# Computed Sequence Changes in a Nanobody Against a BIG2 Domain

The surface covered by the binder is a largely β-stranded face of the target, where greasy side chains lie among lysines and an arginine. The target is a BIG2 domain-containing protein from Paenibacillus; such domains have a bacterial immunoglobulin-like fold. Everything below, structures and outcomes alike, was computed, and no binding was measured in an assay.

Target sequence: MRNHGKKKITVGVEDTRTLRIPLKPGLSVLKCISGNAEVLECTHDRTTVSITGLRPGVTTVCVIIGANGRPAMQLVYAVRVVEQDEE

The starting binder was a nanobody, a single antibody domain that meets its target mainly through three loops, CDR1 to CDR3. Residues are numbered sequentially along each chain, not by an antibody scheme.

Starting binder sequence: EVQLVESGGGLVRAGGSLRLSCAASLRPSDRPSIIIGWFRQDPGKEREFVAAIFWIDGDTSYPDSVKGRFTISKDNARNAVYLQMNNLKPEDTAVYYCAVGGFELRSESSYKYWGQGTQVTVSS

Backbone model:
């Protein structure tokens, strides 16, 4: 796994973590893309991305940012999905 | 280190077409987070954004000056990116560079690795 400059995020299986995306004025989140849909899924609104863990593993979430449907930037999060502890 | 090699430049009359190629030495682990772009440069000027493609999903972006005439595409098997340039105009004359980066697709400074460039000359 290559992780230069990427933010690292941990999410539990069946948990959802919501990230507020740093945006320059006039920009919004256009889409999010899971690097491995078996490990996690993501959804978004204009300013946030929500990551739901599905199965233990490591992958990425790519966040496409832009205006008026035109992409301008990409952010990448390295995400580790872990099993939750239980007794 | 990423190595980039452009090819396909040359001399063409206005209204003609050229197809540029960019061979990239990409590692599979780097591909999901890669943007590959084409820029062009007139002597004495800053590089101008021409096209970009997001490797993860193949989505593309173009400035208005080339939209509808230029098409960027990728070939996963060859680790290559192409720029199809149609209806060329004399103002398209420039050295064309491919580049790998970055987080801002139109910002020259966000691209880390660059090719050597290939000359495109469009005559009247």
């Amino acid at each position: 796994m290559r992780n230069h400059g990427k933010k690292k995020i941990t999410v539990g299986v069946e948990d959802t973590r919501t990230l507020r995306i740093p945006l320059k004025p006039g920009l919004s989140v256009l889409k999010c893309i899971s690097g491995n849909a078996e490990v996690l899924e993501c959804t978004h609104d204009r300013t946030t991305v929500s990551i739901t863990g599905l199965r233990p593993g490591v992958t990425t979430v790519c966040v496409i940012i832009g205006a008026n449907g035109r992409p301008a930037m990409q952010l990448v999060y390295a995400v580790r999905v872990v099993e939750q502890d239980e007794e | 280190e990423v190595q980039l090699v452009e090819s396909g430049g040359g001399l063409v009359r206005a209204g003609g077409s050229l197809r540029l190629s960019c061979a990239a030495s990409l590692r599979p682990s780097d591909r999901p987070s890669i943007i590959i772009g084409w820029f062009r440069q007139d002597p004495g000027k800053e590089r101008e954004f021409v096209a970009a493609i997001f490797w993860i999903d193949g989505d593309t972006s173009y400035p208005d000056s080339v939209k509808g005439r230029f098409t960027i595409s990728k070939d996963n098997a060859r680790n290559a990116v192409y720029l199809q340039m149609n209806n060329l105009k004399p103002e398209d004359t420039a050295v064309y560079y491919c580049a790998v980066g970055g987080f801002e697709l139109r910002s020259e400074s966000s691209y880390k690795y660059w090719g050597q460039g290939t000359q495109v000359t469009v005559s009247s």

In the starting model, CDR1 placed S33 against the target's V76 and I35 against its Q74. In CDR2, F54 covered the target's I64, P71 and Q74, I56 met I33, and D57 and D59 formed salt bridges with K31. In CDR3, F103 and L105 paired backbone to backbone with the target's Q74 and A72, E104 bridged K24, and R106 lay near R70, a residue of like charge. Each variant below was built from the best design so far and compared with it.

## 1. I35H and I56E

With I35H (CDR1) and I56E (CDR2), the binder was predicted to bind the target far less tightly, and the starting design remained the best design so far. Before the edits, I35 lay against the target's Q74 and I56 against its I33. Afterwards the model placed neither new side chain reliably, so no new contacts can be read. The likely problem was polar or charged groups replacing greasy ones, though the two edits cannot be separated.

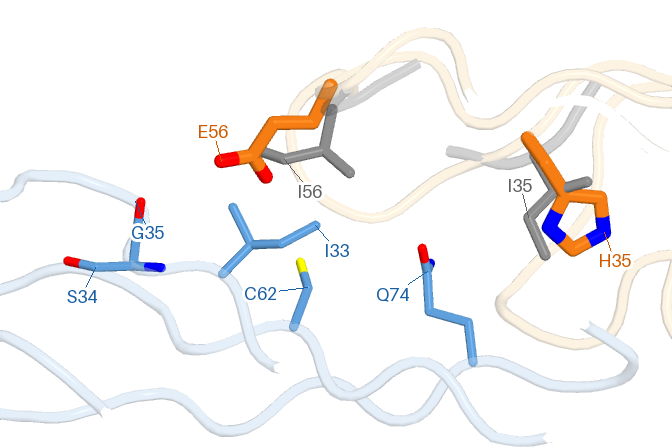
Close-up of I35H and I56E laid onto the earlier design's pose, with old side chains gray, new ones orange and target residues, including I33, C62 and Q74, blue. The close-ups each come from a single predicted structure, whose polar contacts are dashed; the discussion ignores those that don't recur across predictions.

## 2. F54L and D57G

Carrying F54L and D57G, both in CDR2, the binder was probably stronger than the best design so far, and it took that place. L54 kept contact with the target's I64 but lost P71 and Q74. G57 gave up the salt bridge with K31 and only grazed K31 and I33. Elsewhere, the binder's L105 gained contact with M73. On balance contacts were lost, so they do not explain the predicted gain, and neither edit can be credited alone.

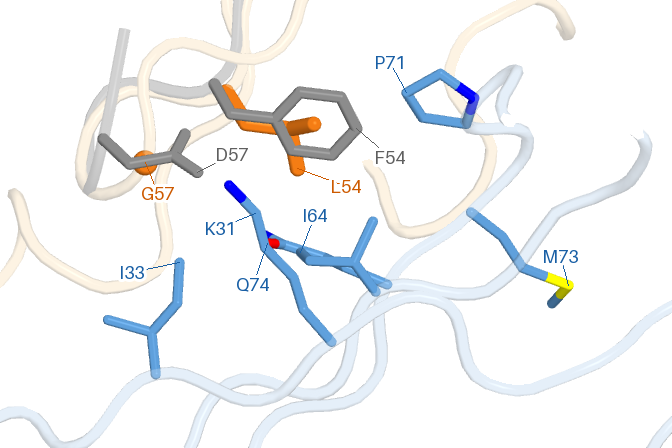
Close-up of F54L and D57G, with target residues including K31, I33, I64 and P71.

## 3. R106E

With R106E, in CDR3, the model expected the binder to bind the target better, and the edit was carried forward. R106 had sat near the target's R70, positive beside positive. E106 formed a salt bridge with that same arginine, and the binder's S61 gained a hydrogen bond to it. Replacing repulsion with attraction is the probable reason, and here a single edit accounts for the whole change.

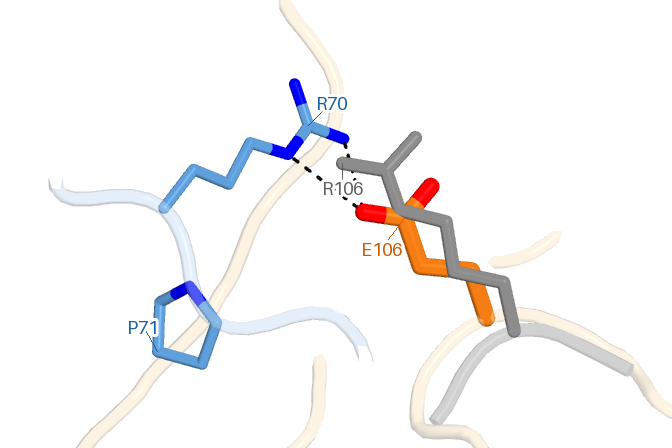
Close-up of R106E, with the target's R70 and P71.

## 4. S33H and T60A

With S33H (CDR1) and T60A (CDR2) in place, the binder outperformed the best design so far in the prediction and replaced it. H33 kept its backbone hydrogen bond to the target's Q74 and its contact with V76, and it also reached the target's T60. At the binder's own position 60, alanine touched P71 as slightly as threonine had. The binder's S61 also came to rest on P71. The larger histidine ring probably filled space that serine left open, although T60A may have contributed.

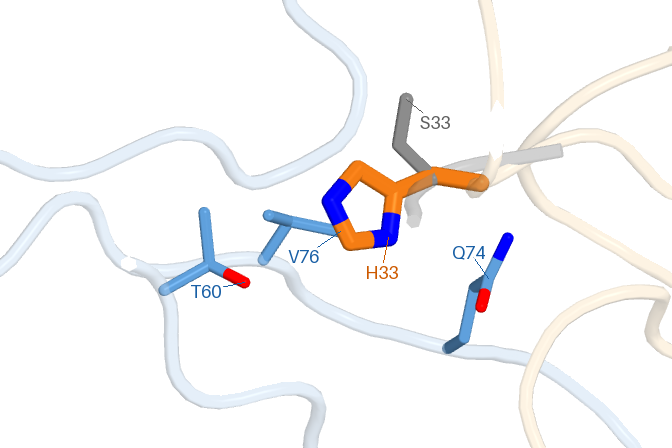
Close-up of S33H, with the target's T60, Q74 and V76.

## 5. L54F

For this binder, L54F in CDR2 was predicted to hinder binding severely, and the best design so far was kept. L54 had touched the target's I64 and Q74; F54 touched those two and also P71 and M73. The binder's E104 gained contact with M73, while L105 lost it. The contact list therefore looks fuller and does not explain the drop. One possibility is that the bulkier ring fitted poorly among the neighboring residues.

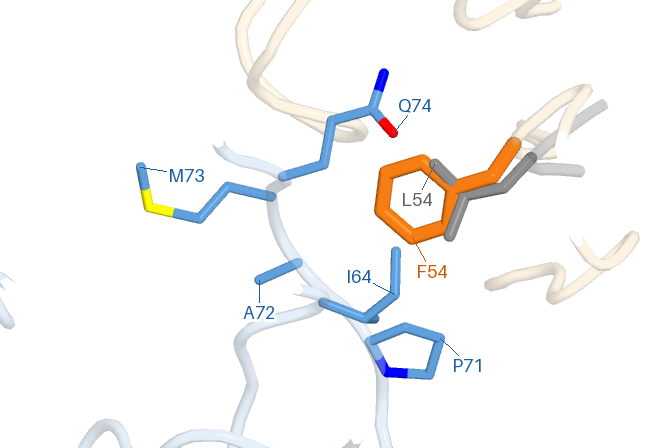
Close-up of L54F, with target residues including I64, P71, M73 and Q74.

## 6. L54F and D59S

With L54F and D59S, both in CDR2, the overall complex was predicted to be far more loosely bound, and the variant was set aside. F54 again spread over the target's I64, P71, M73 and Q74. S59 lost the salt bridge that D59 had made with K31 and rested on P71 instead. The binder's S61 lost its contact with P71, and L105 its contact with M73. Losing a charge pair may have hurt, but L54F alone had already scored this poorly, so the share due to D59S is unknown.

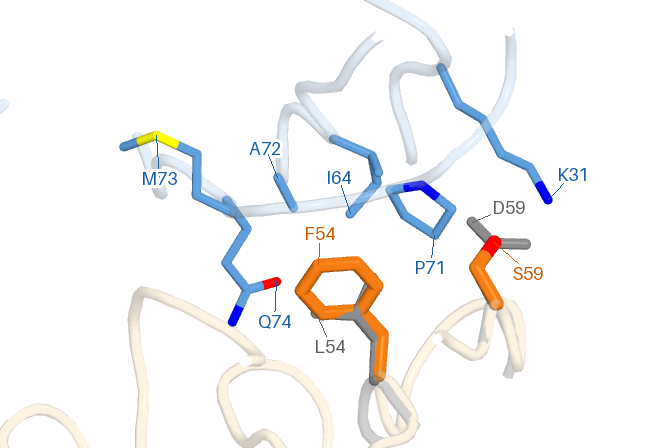
Close-up of L54F and D59S, with target residues including K31, I64, P71 and Q74.

## 7. L54F, G57D and F103T

With L54F and G57D in CDR2 and F103T in CDR3, the binder was predicted to bind the target far less tightly, so the best design so far stood. D57 regained the salt bridge with K31 and contact with I33, where glycine had only brushed I33. F103 had lain against the target's H4, M73 and L75; T103 lost all three but kept the backbone pairing with Q74. F54 made the same broad contacts as before. Since L54F alone had been just as damaging, it is the likeliest cause here too.

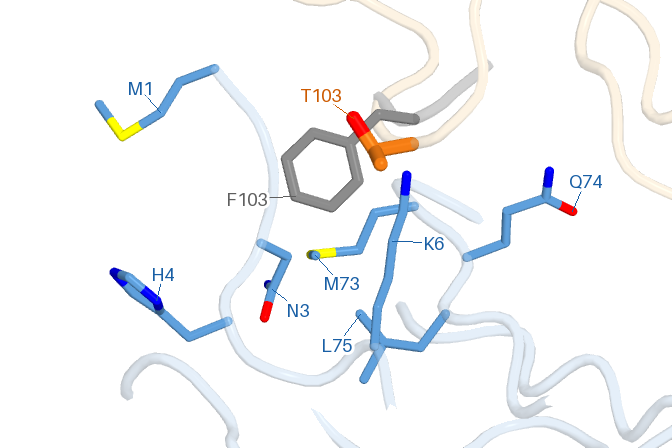
Close-up of F103T, with target residues including H4, M73, Q74 and L75.

## 8. I35R, I56L and D59E

Carrying I35R (CDR1) with I56L and D59E (CDR2), the binder was probably far weaker than the best design so far, which was retained. Previously I35 met the target's Q74, I56 met I33 and C62, and D59 bridged K31. None of the three replacements was placed with confidence. Leucine and glutamate are mild substitutions, so the long, charged arginine is the natural suspect, but that remains a guess.

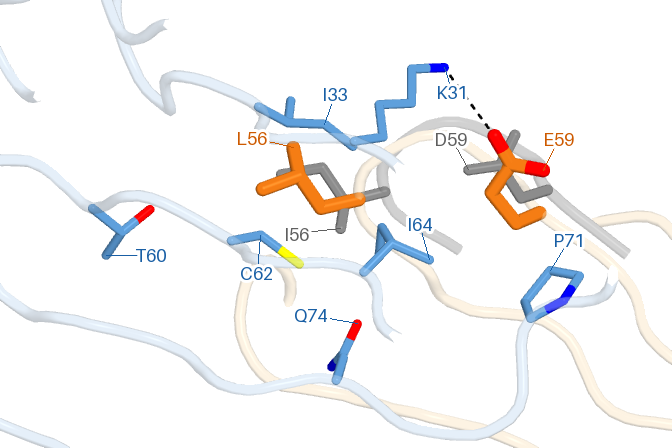
Close-up of I56L and D59E, with target residues including K31, I33, C62 and P71.

## 9. G57D, G102S and F103T

With G57D in CDR2 and G102S and F103T in CDR3, the model expected the binder to bind the target better, and all three edits were carried forward. D57 again bridged the target's K31 and touched I33. S102 kept the backbone hydrogen bond to Q74 that glycine had made. T103 kept its backbone pairing with Q74 while giving up the phenylalanine's contacts with H4, M73 and L75. D59 exchanged its bridge to K31 for contact with P71, which L54 also reached. The restored charge pair at D57 may have helped, but the three edits were not tested apart.

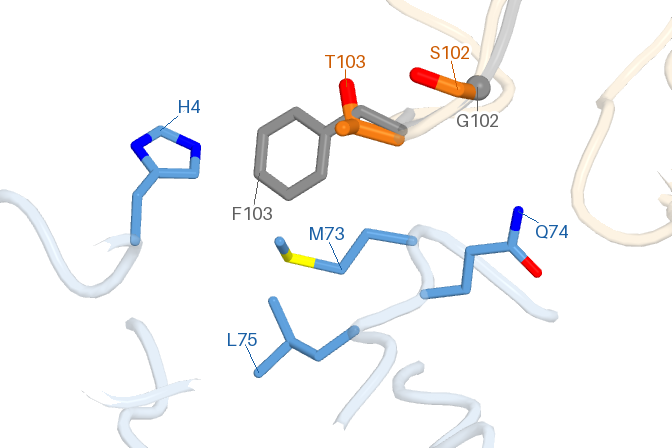
Close-up of G102S and F103T, with the target's H4, M73, Q74 and L75.

## 10. I35L and L54F

With I35L (CDR1) and L54F (CDR2) in place, the binder fell far below the best design so far in the prediction and was not adopted. I35 had rested on the target's Q74, whereas L35 held no lasting contact with the target. F54 added M73 to the I64, P71 and Q74 already covered by leucine. D59 regained its bridge to K31, and L105 lost M73. Phenylalanine at 54 had failed before without help, so the cost of I35L cannot be judged.

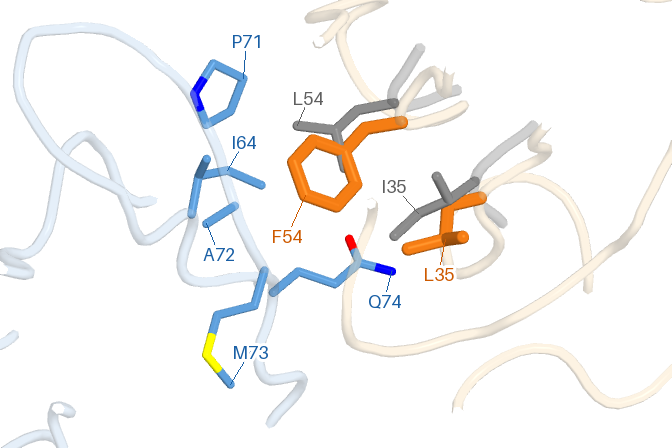
Close-up of I35L and L54F, with target residues including I64, P71, M73 and Q74.

## 11. L54Y and T103Y

For this binder, L54Y in CDR2 and T103Y in CDR3 together were predicted to hinder binding severely, and the best design so far was unchanged. L54 had covered the target's I64, P71 and Q74, and T103 had paired with Q74 through its backbone. Neither tyrosine could be placed reliably. Two large aromatic side chains may have been too bulky for these positions, which would agree with the earlier results for F54.

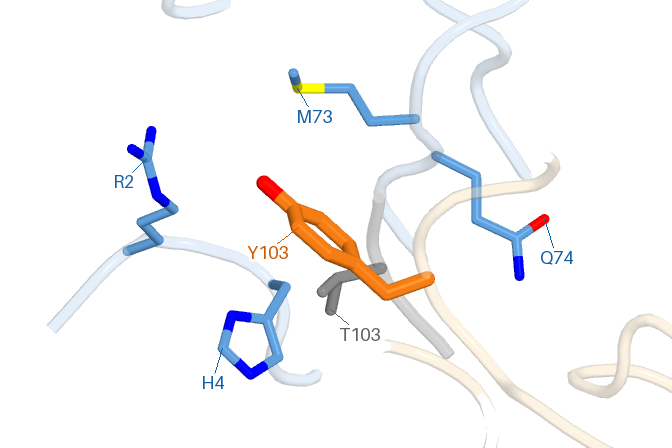
Close-up of T103Y, with target residues including H4, M73 and Q74.

## 12. D59P and L105Y

With D59P (CDR2) and L105Y (CDR3), the overall complex was predicted to be far more loosely bound, and neither edit was kept. P59 touched the target's I64 as well as P71. Y105 preserved every contact of leucine, namely P71, A72, M73 and the backbone pairing with A72. L54 lost P71, and the side chain of S61 switched its hydrogen bond from R70 to the backbone of P71. These modest shifts hardly account for so large a fall; proline's rigidity or tyrosine's bulk may have strained the fit.

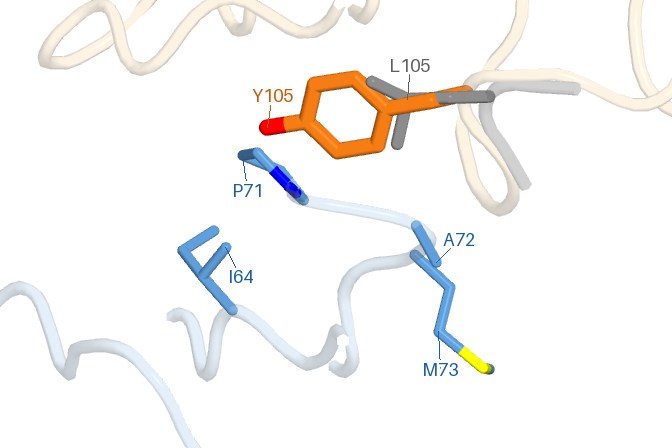
Close-up of L105Y, with the target's I64, P71, A72 and M73.

## 13. H33I and A60T

With H33I (CDR1) and A60T (CDR2), the binder was predicted to bind the target less tightly, and the best design so far held its place. H33 had touched the target's T60, C62 and V76. I33 kept only V76, along with the backbone hydrogen bond to Q74. The binder's residue 60 grazed P71 with either side chain. The loss of the histidine ring's wider contact probably mattered more than the change at 60.

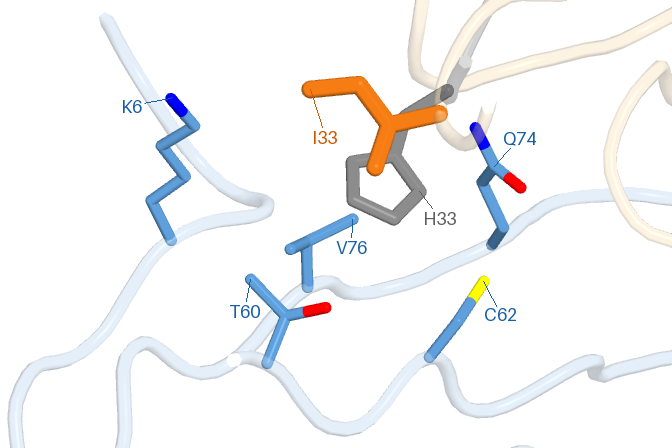
Close-up of H33I, with target residues including T60, C62, Q74 and V76.

## 14. H33S and S102G

Carrying H33S (CDR1) and S102G (CDR3), the binder was probably weaker than the best design so far, and it was discarded. S33 lost contact with the target's T60, C62 and V76, retaining only the backbone hydrogen bond to Q74. G102 made the same backbone bond to Q74 as serine had. Serine is likely too small to cover what histidine covered, though a contribution from S102G cannot be excluded.

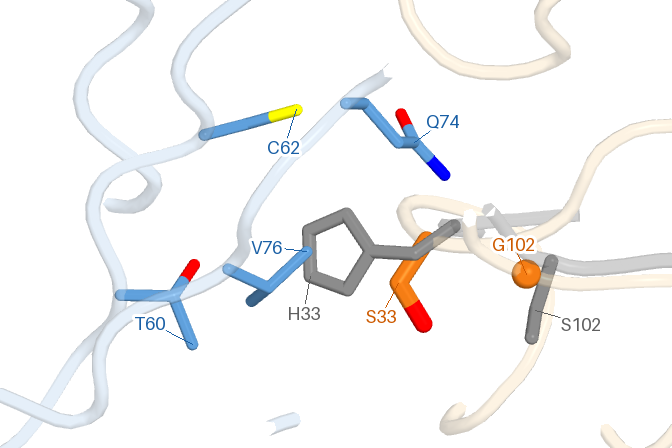
Close-up of H33S and S102G, with the target's T60, C62, Q74 and V76.

## 15. I34T and E106Q

With I34T (CDR1) and E106Q (CDR3), the model expected the binder to bind the target about equally well, so the best design so far was not replaced. The binder's residue 34 had only a slight contact with Q74 before and after. Q106 lost the salt bridge with the target's R70. The side chain of S61 bonded to the backbone of P71 instead of to R70, K67 came near R70 with like charge, and D57 lost I33. Neutral glutamine at least brings no positive charge of its own to R70, which may be why the loss cost so little.

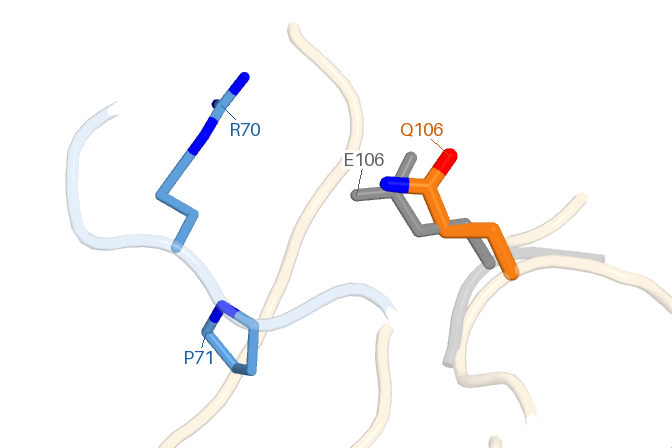
Close-up of E106Q, with the target's R70 and P71.

## 16. H33K, T103F and E106R

With H33K (CDR1) and T103F and E106R (CDR3) in place, the binder underperformed the best design so far in the prediction, and the edits were dropped. K33 kept V76 and the backbone bond to Q74 but lost the target's T60 and C62. F103 regained M73 and L75, and E104 also reached M73. R106 lost the bridge to R70, S61 lost its hydrogen bond there, and K67 approached with like charge. Restoring a positive charge near R70 probably outweighed the added greasy contact.

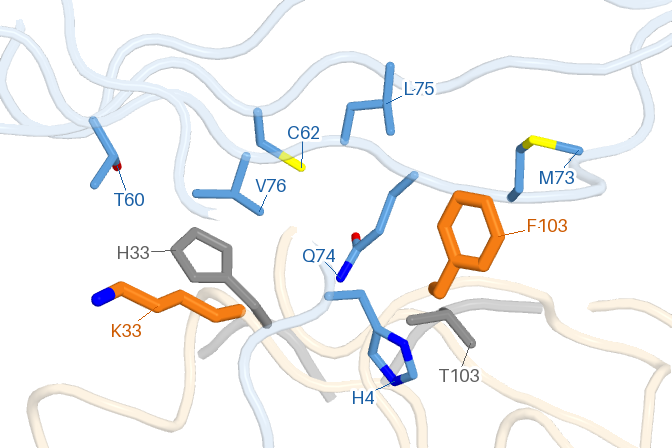
Close-up of H33K and T103F, with target residues including T60, C62, M73 and V76.

## 17. S61D and S102W

For this binder, S61D in CDR2 and S102W in CDR3 were together predicted to hinder binding, and the best design so far remained. S61 had hydrogen-bonded to the target's R70 and rested on P71. D61 bridged R70, but E106 lost its own bridge to that residue. W102 kept the backbone bond to Q74 and added H4, while L105 lost M73 and K67 came near R70. The new acid seems to have displaced an existing charge pair without adding a second.

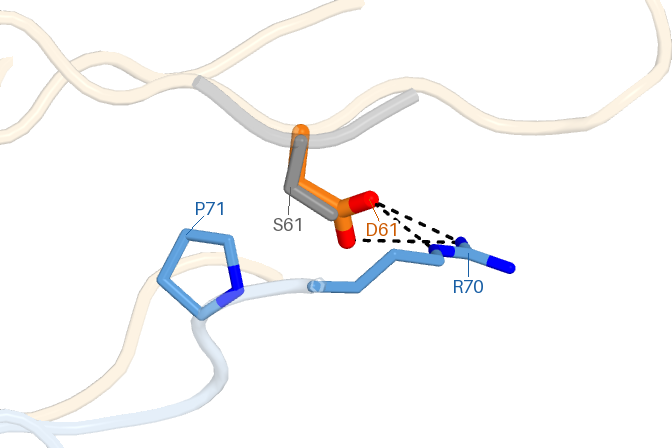
Close-up of S61D, with the target's R70 and P71.

## 18. L54I and S61E

With L54I and S61E, both in CDR2, the overall complex was predicted to be far more loosely bound, and the variant was rejected. I54 kept the target's I64 but lost P71 and Q74. E61 touched and bridged R70, yet E106 again lost its bridge there and K67 drew near. D59 traded P71 for a bridge to K31. Once more, a second acid near R70 appears to have replaced the first, while isoleucine covered less than leucine.

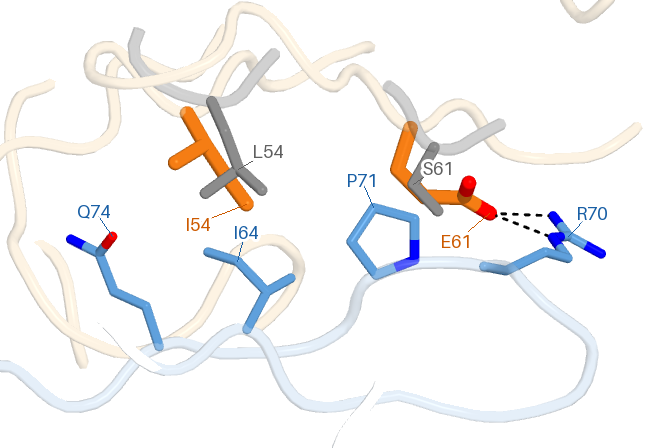
Close-up of L54I and S61E, with the target's I64, R70, P71 and Q74.

## 19. I35R, I56Q and E106I

With I35R (CDR1), I56Q (CDR2) and E106I (CDR3), the binder was predicted to bind the target far less tightly, leaving the best design so far in place. The edits replaced I35 beside the target's Q74, I56 beside I33, and E106 in its bridge with R70. No replacement was positioned reliably. Polar groups in two greasy positions and a greasy one facing an arginine are a plausible cause, with no way to divide the blame.

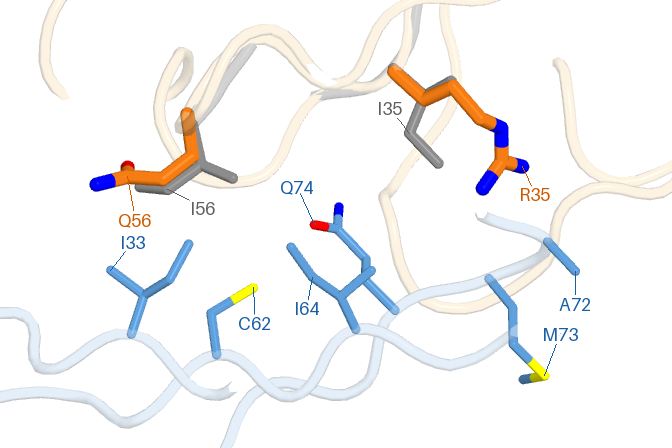
Close-up of I35R and I56Q laid onto the earlier design's pose, with target residues including I33, C62, M73 and Q74.

## The best design overall

The overall best was the design reached with G57D, G102S and F103T, predicted to be far better than the starting binder. It differs from the start by S33H, F54L, T60A, G102S, F103T and R106E; D57 was lost and later restored.

Final binder sequence: EVQLVESGGGLVRAGGSLRLSCAASLRPSDRPHIIIGWFRQDPGKEREFVAAILWIDGDASYPDSVKGRFTISKDNARNAVYLQMNNLKPEDTAVYYCAVGSTELESESSYKYWGQGTQVTVSS

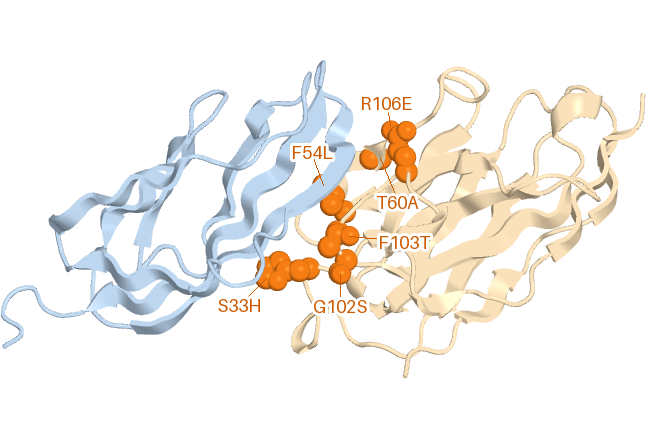
The whole final complex, with the target pale blue, the binder pale orange and the side chains that differ from the start shown as orange spheres.

## What this target wants from a binder

The predictions favor a medium-sized greasy side chain at position 54, facing the target's I64 and P71. Leucine was preferred: phenylalanine was far worse even as a lone edit, while tyrosine and isoleucine failed only in company. Isoleucine is favored at 35 and 56, but every change there came with others, so the individual costs are unknown.

Near the target's R70, the predictions favor an acid at 106 and disfavor a positive charge. Glutamine's near-equal result, obtained alongside I34T, suggests that avoiding repulsion may matter as much as gaining the bridge. One acid appears to be enough: serine at 61 looked better than aspartate or glutamate, although both were tested with a second edit.

Histidine is favored at 33, where it covers the target's T60, C62 and V76; isoleucine, serine and lysine all covered less, each in a combined variant. Aspartate at 57 suits K31, though glycine also appeared in an improved design. At 103, small threonine kept the backbone pairing with Q74 and aromatic replacements did not help, again in combination. L105 and E104 are best left as they are, the first for its contacts with P71, A72 and M73, the second for its bridge to K24, though E104 was never varied.

What to avoid, then, is positive charge beside R70, a large ring at 54 and, more tentatively, polar groups at 35 and 56. More contacts did not reliably mean a better prediction, as L54F showed.